# Redesigning a Minibinder for a Cricket Rhodanese Domain, Step by Step

The target is a rhodanese domain-containing protein from the cricket *Gryllus longicercus*.

Target sequence: MENLLWRIIFAFFLAYLSQVMTESVTSDMLLNYEDIVRLTGEKSIILIDVRQPHELQETGVLPTSINIPLNNLKTALESLSSEEFQKKYGIPLPDKNAPLVFTCRSGNRSMKALLTALELGFKDAKHYAGGYLDWEKNKGLSEKKEKH

Starting binder, the first parent: SLELEKLRLMKHERILQRMYRNFKRLAKSSGGLAREIYLQAMREIKVILKIVRAQIKAIDEATGASPD

Predicted complex (target, then binder):
């Protein structure tokens, strides 16, 4: 009897929390290649690559991106002063309305980064769903060879 | 989209993991009936986590997700 009541209350609490958190994630938070080209060209976002530094050295980087490895992201956004953040990453600590866009190799780490930013109260956070793999596929080497 | 579904499932997983840790902390500082309630909550969260993780895995398999 008591265990059954507890199970009902607990299931309701979990369903309630799940619904509330689901409402905070919307389709406009998933960006594609064309979105990234436009937004970086407009200089209207802070593009954060959450890969490890060696991955960037091996592949290159997206234009305008800064590197904050995923495992450092929460501490960097939550615990650093603006001065410490700027010294480490080259820009002031973003405010809670800053247009953050996360990227990684194929989208899984940037999804985690997005969720971390939302939990910390960043209201305008999104991620590049396809990551560097999608960037490389769409950009191609032909752009680098169009010089004449 | 499956990507949006995955993102929402990952959010659920993170909430459930946080609740599990909170109940673990409460159980550690409690005794008697209160402790048993917290331990039962942890067992039920584990069952739900298994289901959520299976759904995420099913999406990864359906989309042919590359290692990140």
């Amino acid at each position: 009897m008591e265990n059954l009541l507890w199970r009902i209350i607990f299931a309701f609490f979990l369903a309630y929390l799940s619904q509330v958190m689901t409402e905070s994630v919307t389709s406009d938070m998933l960006l594609n290649y064309e979105d990234i080209v436009r937004l970086t060209g407009e200089k209207s976002i802070i593009l954060i690559d959450v890969r490890q530094p060696h991955e960037l050295q091996e592949t290159g980087v997206l234009p305008t991106s800064i590197n904050i490895p995923l495992n450092n992201l929460k501490t960097a956004l939550e615990s650093l002063s603006s001065e410490e953040f700027q010294k480490k990453y080259g820009i002031p600590l973003p405010d809670k309305n800053a247009p953050l866009v996360f990227t990684c190799r194929s989208g899984n780490r940037s999804m985690k980064a997005l969720l971390t930013a939302l939990e910390l109260g960043f209201k305008d956070a999104k991620h590049y769903a396809g990551g560097y793999l999608d960037w490389e596929k769409n950009k191609g080497l032909s752009e680098k060879k169009e010089k004449h | 989209s499956l990507e949006l579904e995955k993102l929402r499932l990952m959010k659920h997983e993170r909430i459930l993991q946080r609740m599990y840790r909170n109940f673990k902390r409460l159980a550690k500082s409690s005794g008697g009936l209160a402790r048993e309630i917290y331990l039962q909550a942890m067992r039920e969260i584990k069952v739900i986590l298994k289901i959520v993780r299976a759904q995420i895995k099913a999406i990864d398999e359906a989309t042919g997700a590359s290692p990140d």

Every interface here is a computer model, and every effect on binding is a prediction made from such models, not a laboratory measurement.

## The middle of helix 1

The first step is Lys11Ile, in the binder's helix 1. It is computed to be highly unfavorable, so the parent stays as it is. In the parent, Lys11 lies against the target's Met21 and Leu115. With isoleucine there, the model no longer settles on a reliable placement for the residue. A possible reason is that isoleucine has no polar group to offer, while the target's Thr22 and Ser24 are close by.

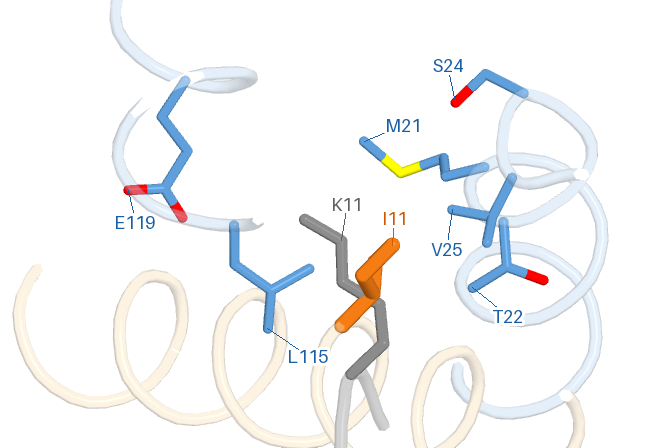
Lys11Ile, with the old side chain in gray, the new one in orange and the target's residues, including Met21, Thr22, Ser24 and Leu115, in blue. Each close-up shows one of several predicted models, with close polar atoms joined by dashes; the text counts only contacts that most of the models share.

## Helix 1 beside Glu119

Next comes Arg14His, one turn further along helix 1. It is predicted to weaken binding greatly, and the parent is kept. Arg14 does three things at once: it rests on the target's Leu115, hydrogen-bonds to Thr116 and forms a salt bridge with Glu119. His14 still hydrogen-bonds to Glu119, but its contacts with Leu115 and Thr116 are gone. The smaller histidine probably cannot cover the same ground.

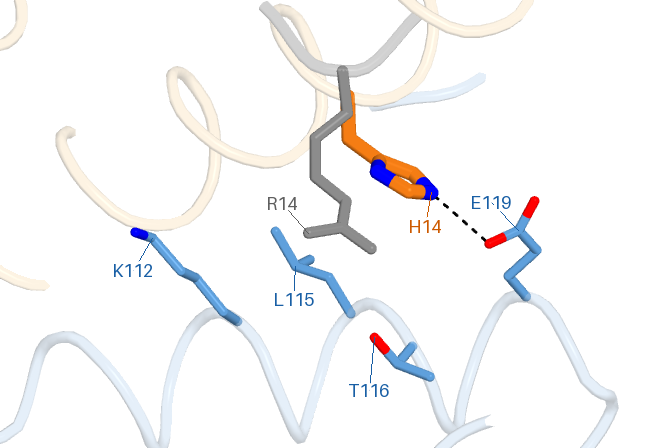
Arg14His beside the target's Lys112, Leu115, Thr116 and Glu119.

The same position then receives Arg14Pro. This substitution is predicted to be very harmful, and the parent does not change. All three of Arg14's interactions lack a dependable replacement in the model. Proline has neither the charge nor the reach of arginine, and it usually disturbs a helix when placed inside one, which likely adds to the damage.

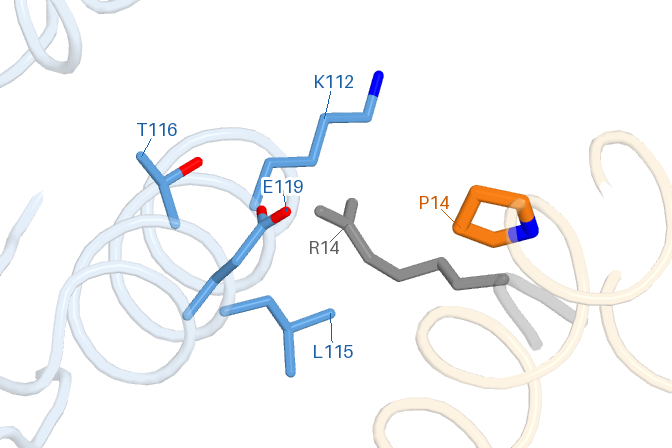
Arg14Pro beside the target's Lys112, Leu115, Thr116 and Glu119.

The following step pairs Arg14Met + Glu44Leu, the second change being in helix 2. Together they are computed to be about neutral, so neither is carried forward. Met14 keeps the contact with Leu115 but loses the hydrogen bond and the salt bridge. Glu44 had touched the target's Arg7 and Phe10 and formed a salt bridge with Arg7; Leu44 rests on Ile9 and Phe12 instead. The whole binder also shifts, and Lys11 gains hydrogen bonds to the backbone of the target's Val20 and Glu23. Those gains may offset the losses, but the pair cannot show what either substitution does alone.

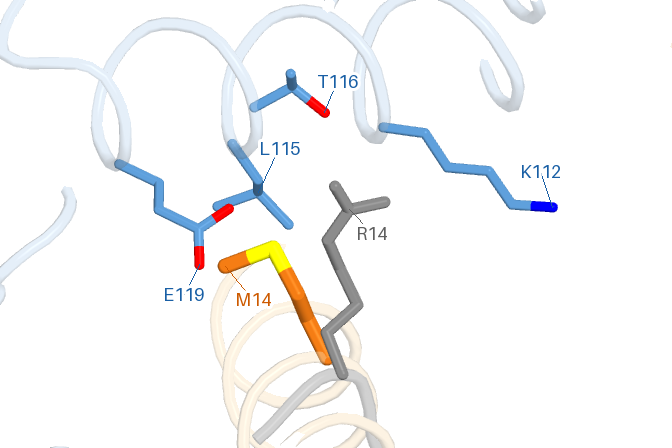
Arg14Met, from the paired step, beside the target's Lys112, Leu115, Thr116 and Glu119.

Another pair follows: Arg14Glu + Pro67Asp, the second in the loop at the binder's C-terminal end. The combination is predicted to be harmful, and the parent remains. Glu14 brings a negative charge close to the target's Glu119, also negative, where Arg14 had formed a salt bridge. At position 67, the binder's backbone keeps its hydrogen bond to the target's Arg105. Repulsion at position 14 is the likelier cause, though the pair does not prove it.

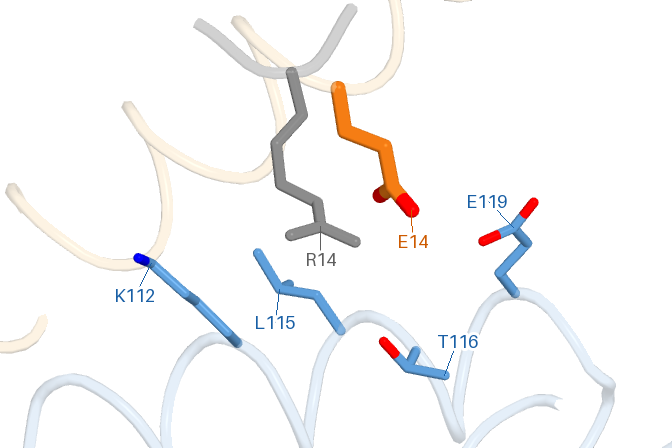
Arg14Glu, from the paired step, beside the target's Lys112, Leu115, Thr116 and Glu119.

## Position 11 beside Leu115

Lys11Gln returns to the middle of helix 1. It is predicted to strengthen binding and becomes the new parent. Lysine had touched Met21 and Leu115; Gln11 keeps Leu115, swaps Met21 for Thr22 and adds a hydrogen bond to Ser24. An uncharged polar side chain plausibly suits these small hydroxyl-bearing neighbors. Nearby, the binder's Ile15 and Leu16 gain contact with the target's Ser18, while further along Met19 and Phe23 lose contacts with Leu14, Leu17 and Phe10.

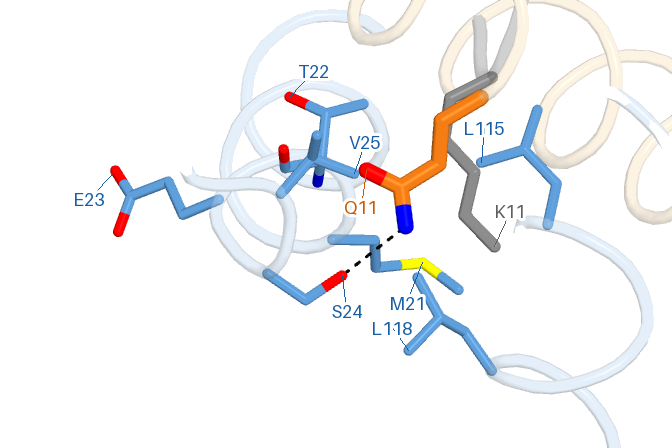
Lys11Gln among the target's Met21, Thr22, Ser24, Val25 and Leu115.

## Helix 2 facing Phe10

Ala41Val enlarges a small side chain in helix 2. It is predicted to be harmless, with no real gain, so the parent keeps its alanine. Ala41 sits against the target's Phe10, and Val41 sits against Leu14. One greasy contact replaces another, which may be why little changes.

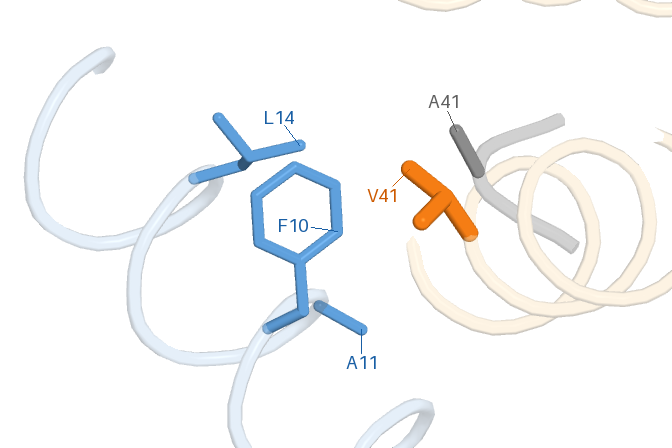
Ala41Val near the target's Phe10, Ala11 and Leu14.

## Leu7 and the helix 2 edge

Leu7Glu changes a residue near the start of helix 1. It is computed to be strongly unfavorable and is not kept. In the parent, Leu7 nestles among the target's Val25, Met111, Leu114 and Leu115, four nonpolar side chains. No trustworthy position emerges for Glu7. Burying a negative charge among such neighbors is costly, which probably accounts for the result.

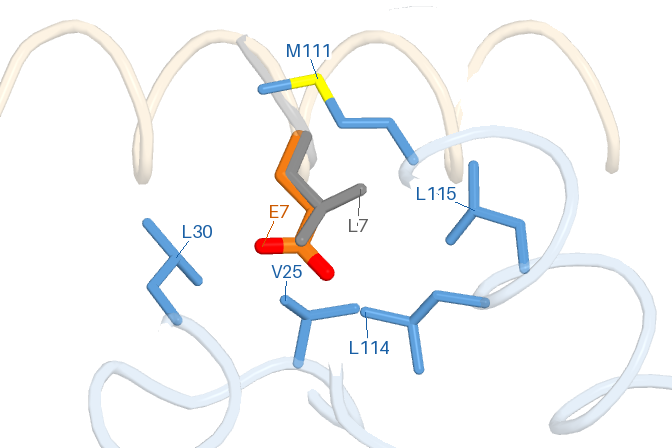
Leu7Glu, laid onto the earlier design's pose, near the target's Val25, Leu30, Met111, Leu114 and Leu115.

Gln40Asp moves to helix 2. Its predicted effect is negligible, and the parent stands. Gln40 rests against the target's Arg7, whereas Asp40 rests against Phe10. The model also brings the binder's Arg43 near Arg7, two positive charges side by side. The contacts show a modest rearrangement without a clear winner.

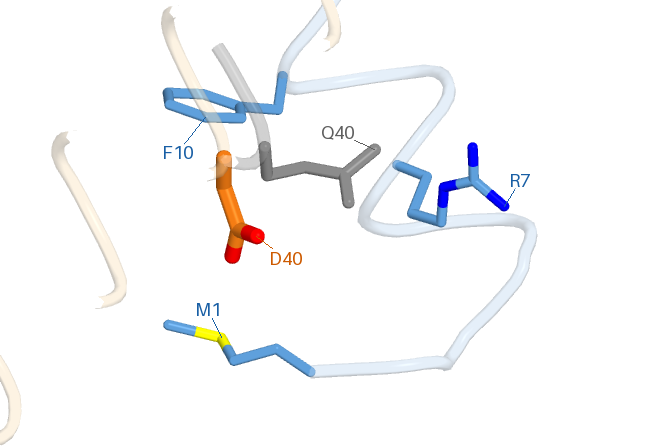
Gln40Asp near the target's Met1, Arg7 and Phe10.

Leu7Lys tries the opposite charge in the Leu7 pocket. It is predicted to weaken binding severely, and the parent is unchanged. Again the contacts with Val25, Met111, Leu114 and Leu115 have no reliable successor. Since either sign of charge is predicted to be so harmful here, the trouble seems to be charge itself in a nonpolar pocket.

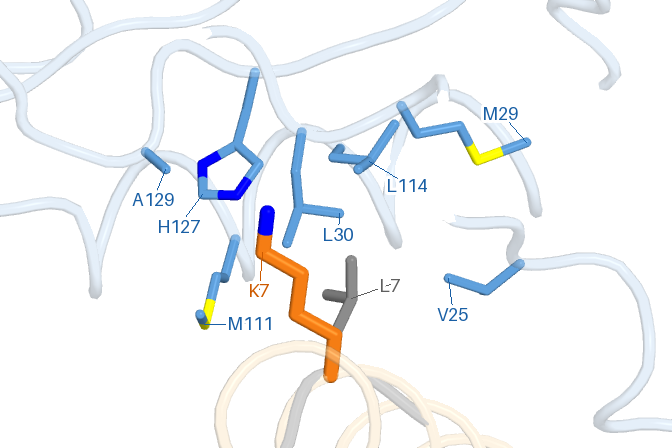
Leu7Lys, laid onto the earlier design's pose, near the target's Val25, Leu30, Met111 and Leu114.

Leu7Phe + Ile37Asp alters both helices. The pair is computed to be extremely unfavorable, and neither change is kept. Phe7 is nonpolar like leucine, but bulkier and aromatic. Ile37, in helix 2, had touched the target's Met1, and aspartate swaps that greasy side chain for a charged one. The model places neither new residue dependably. Excess bulk at 7, the charge at 37 or both could be to blame.

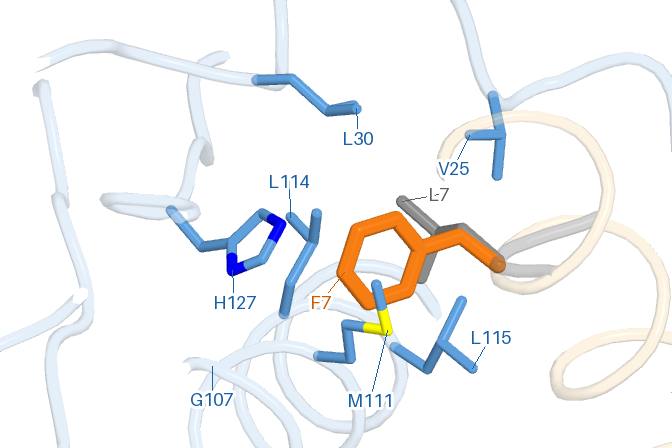
Leu7Phe, from the paired step and laid onto the earlier design's pose, near the target's Val25, Met111, Leu114 and Leu115.

## Helix 1 facing Ser18

His12Gln changes the neighbor of position 11. It is predicted to be helpful and gives a new parent, now carrying Gln11 and Gln12. His12 hydrogen-bonds to the target's Ser18 and touches Ser18 and Thr22. Gln12 keeps all of that and also reaches Gln19, perhaps because its side chain is flexible and polar. Elsewhere, Arg8 gains contact with Thr22, Arg14's side chain gains a hydrogen bond to the backbone of Lys112, and Ile15 loses Thr22.

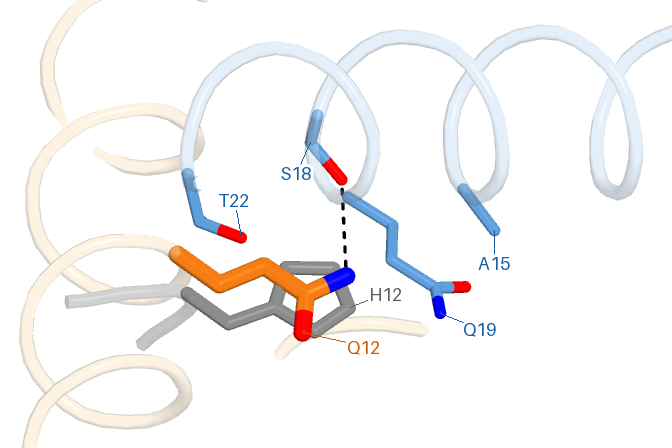
His12Gln among the target's Ala15, Ser18, Gln19 and Thr22.

## The C-terminal loop

Asp68Lys replaces the binder's final residue. It is predicted to weaken binding, and the parent is retained. Asp68 is richly connected: its side chain hydrogen-bonds to Ser106 and to the backbone of Arg105, Ser106, Asn108 and Arg109, and it forms a salt bridge with Arg109. Lys68 holds no lasting contact with the target, and neighboring Pro67 loses its backbone hydrogen bond to Arg105. Swapping a negative charge for a positive one beside the target's arginines is a likely cause.

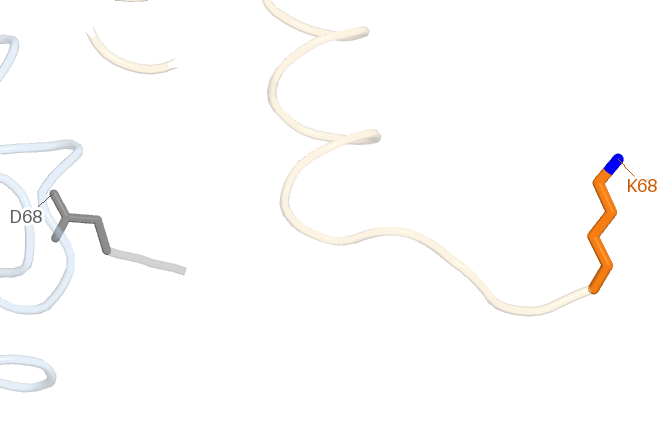
Asp68Lys, with the old binder laid onto the new pose and no target residue close enough to be drawn.

Pro67Asp, seen earlier in a pair, is now made alone. By itself it is computed to be neither favorable nor unfavorable, so proline stays. The hydrogen bond to Arg105 comes from the binder's backbone and survives the change, which fits the lack of effect. This also adds weight to Arg14Glu as the harmful half of the earlier pair, although the parent was different then.

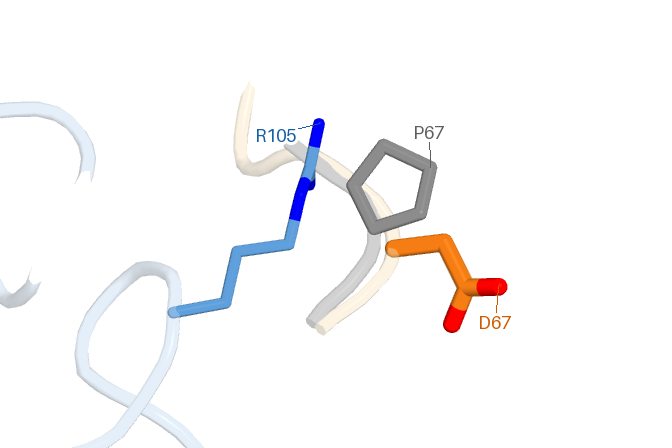
Pro67Asp beside the target's Arg105.

## Helix 1 along Val25 and Thr22

Arg8Gln shortens a side chain near the start of helix 1. It is predicted to be harmful, and the parent keeps its arginine. Arg8 touches the target's Thr22 and Val25, and its side chain hydrogen-bonds to the backbone of Val25. Gln8 retains the hydrogen bond and Val25 but not Thr22, plausibly because it is shorter. At a distance, Gln12 loses Gln19 and Glu44 loses its salt bridge with Arg7.

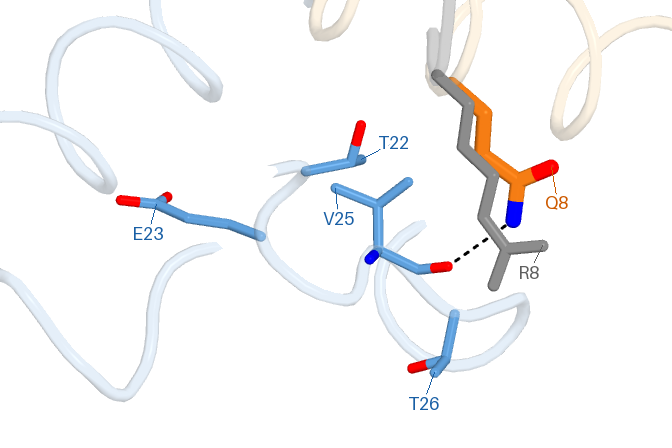
Arg8Gln near the target's Thr22, Glu23, Val25 and Thr26.

Gln11Tyr + Lys50Pro joins a change in helix 1 to one in helix 2. The pair is predicted to strengthen binding, and both enter the parent. Tyr11 touches the same target residues as Gln11 did: Thr22, Val25 and Leu115. Its aromatic ring may cover them more fully while keeping a polar hydroxyl. Position 50 has no steady target contact before or after, and proline within a helix is usually a risk, so the contacts do not reveal what it contributes. Gln12 also gains a side-chain hydrogen bond to the backbone of Ala15.

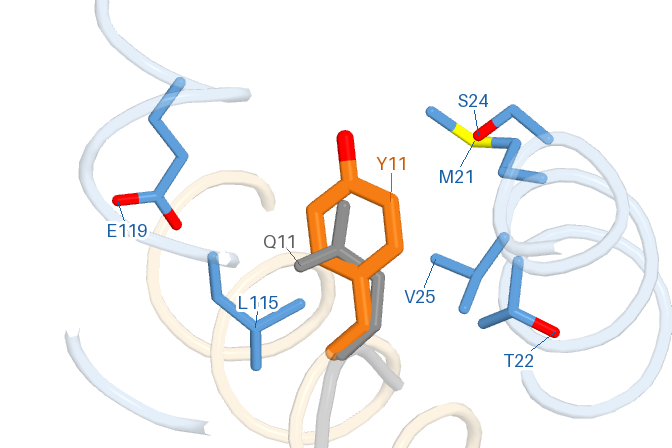
Gln11Tyr, from the paired step, among the target's Met21, Thr22, Ser24, Val25 and Leu115.

The best design overall is this final parent, which combines Lys11Tyr, His12Gln and Lys50Pro and is predicted to bind far better than the start.

Final binder: SLELEKLRLMYQERILQRMYRNFKRLAKSSGGLAREIYLQAMREIKVILPIVRAQIKAIDEATGASPD

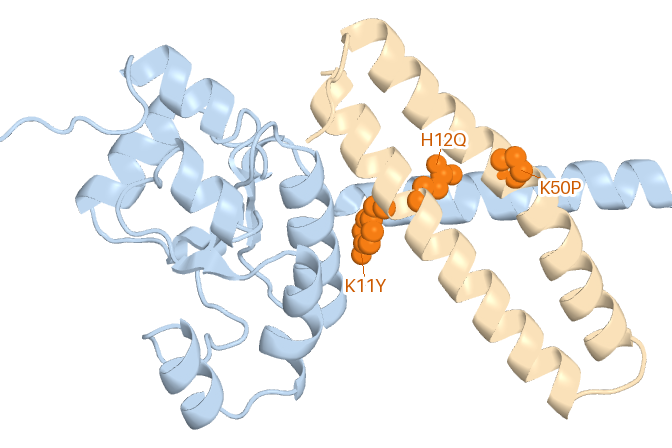
The whole final complex, with the target in pale blue, the binder in pale orange and the side chains that differ from the start as orange spheres.

## What this target wants from a binder

The predictions favor a helix 1 whose side chains match a patchwork surface. Position 7 faces Val25, Met111, Leu114 and Leu115 and calls for a nonpolar side chain. Leucine serves well, either charge is predicted to be very harmful, and phenylalanine remains unresolved because it was tried only alongside Ile37Asp.

Position 11 favors a side chain that can both cover nonpolar surface and offer a polar group. Glutamine is predicted to improve on lysine, and tyrosine may improve further, though it arrived with Lys50Pro. Isoleucine is best avoided. Position 12 favors glutamine, which can reach Ser18, Gln19 and Thr22.

Two arginines look worth keeping. Arg8 spans Thr22 and Val25, while Arg14 joins Leu115, Thr116 and Glu119. At 14, histidine and proline are predicted to be very harmful, and glutamate probably harmful. Methionine was tolerated only in a pair that shifted the binder.

At the C-terminal end, a negative charge at position 68 suits the target's Arg109 and the nearby backbone, and lysine there should be avoided. Position 67 tolerates aspartate as well as proline, since its backbone makes the contact. Helix 2 looks more forgiving at positions 40 and 41, where the changes tried made little predicted difference.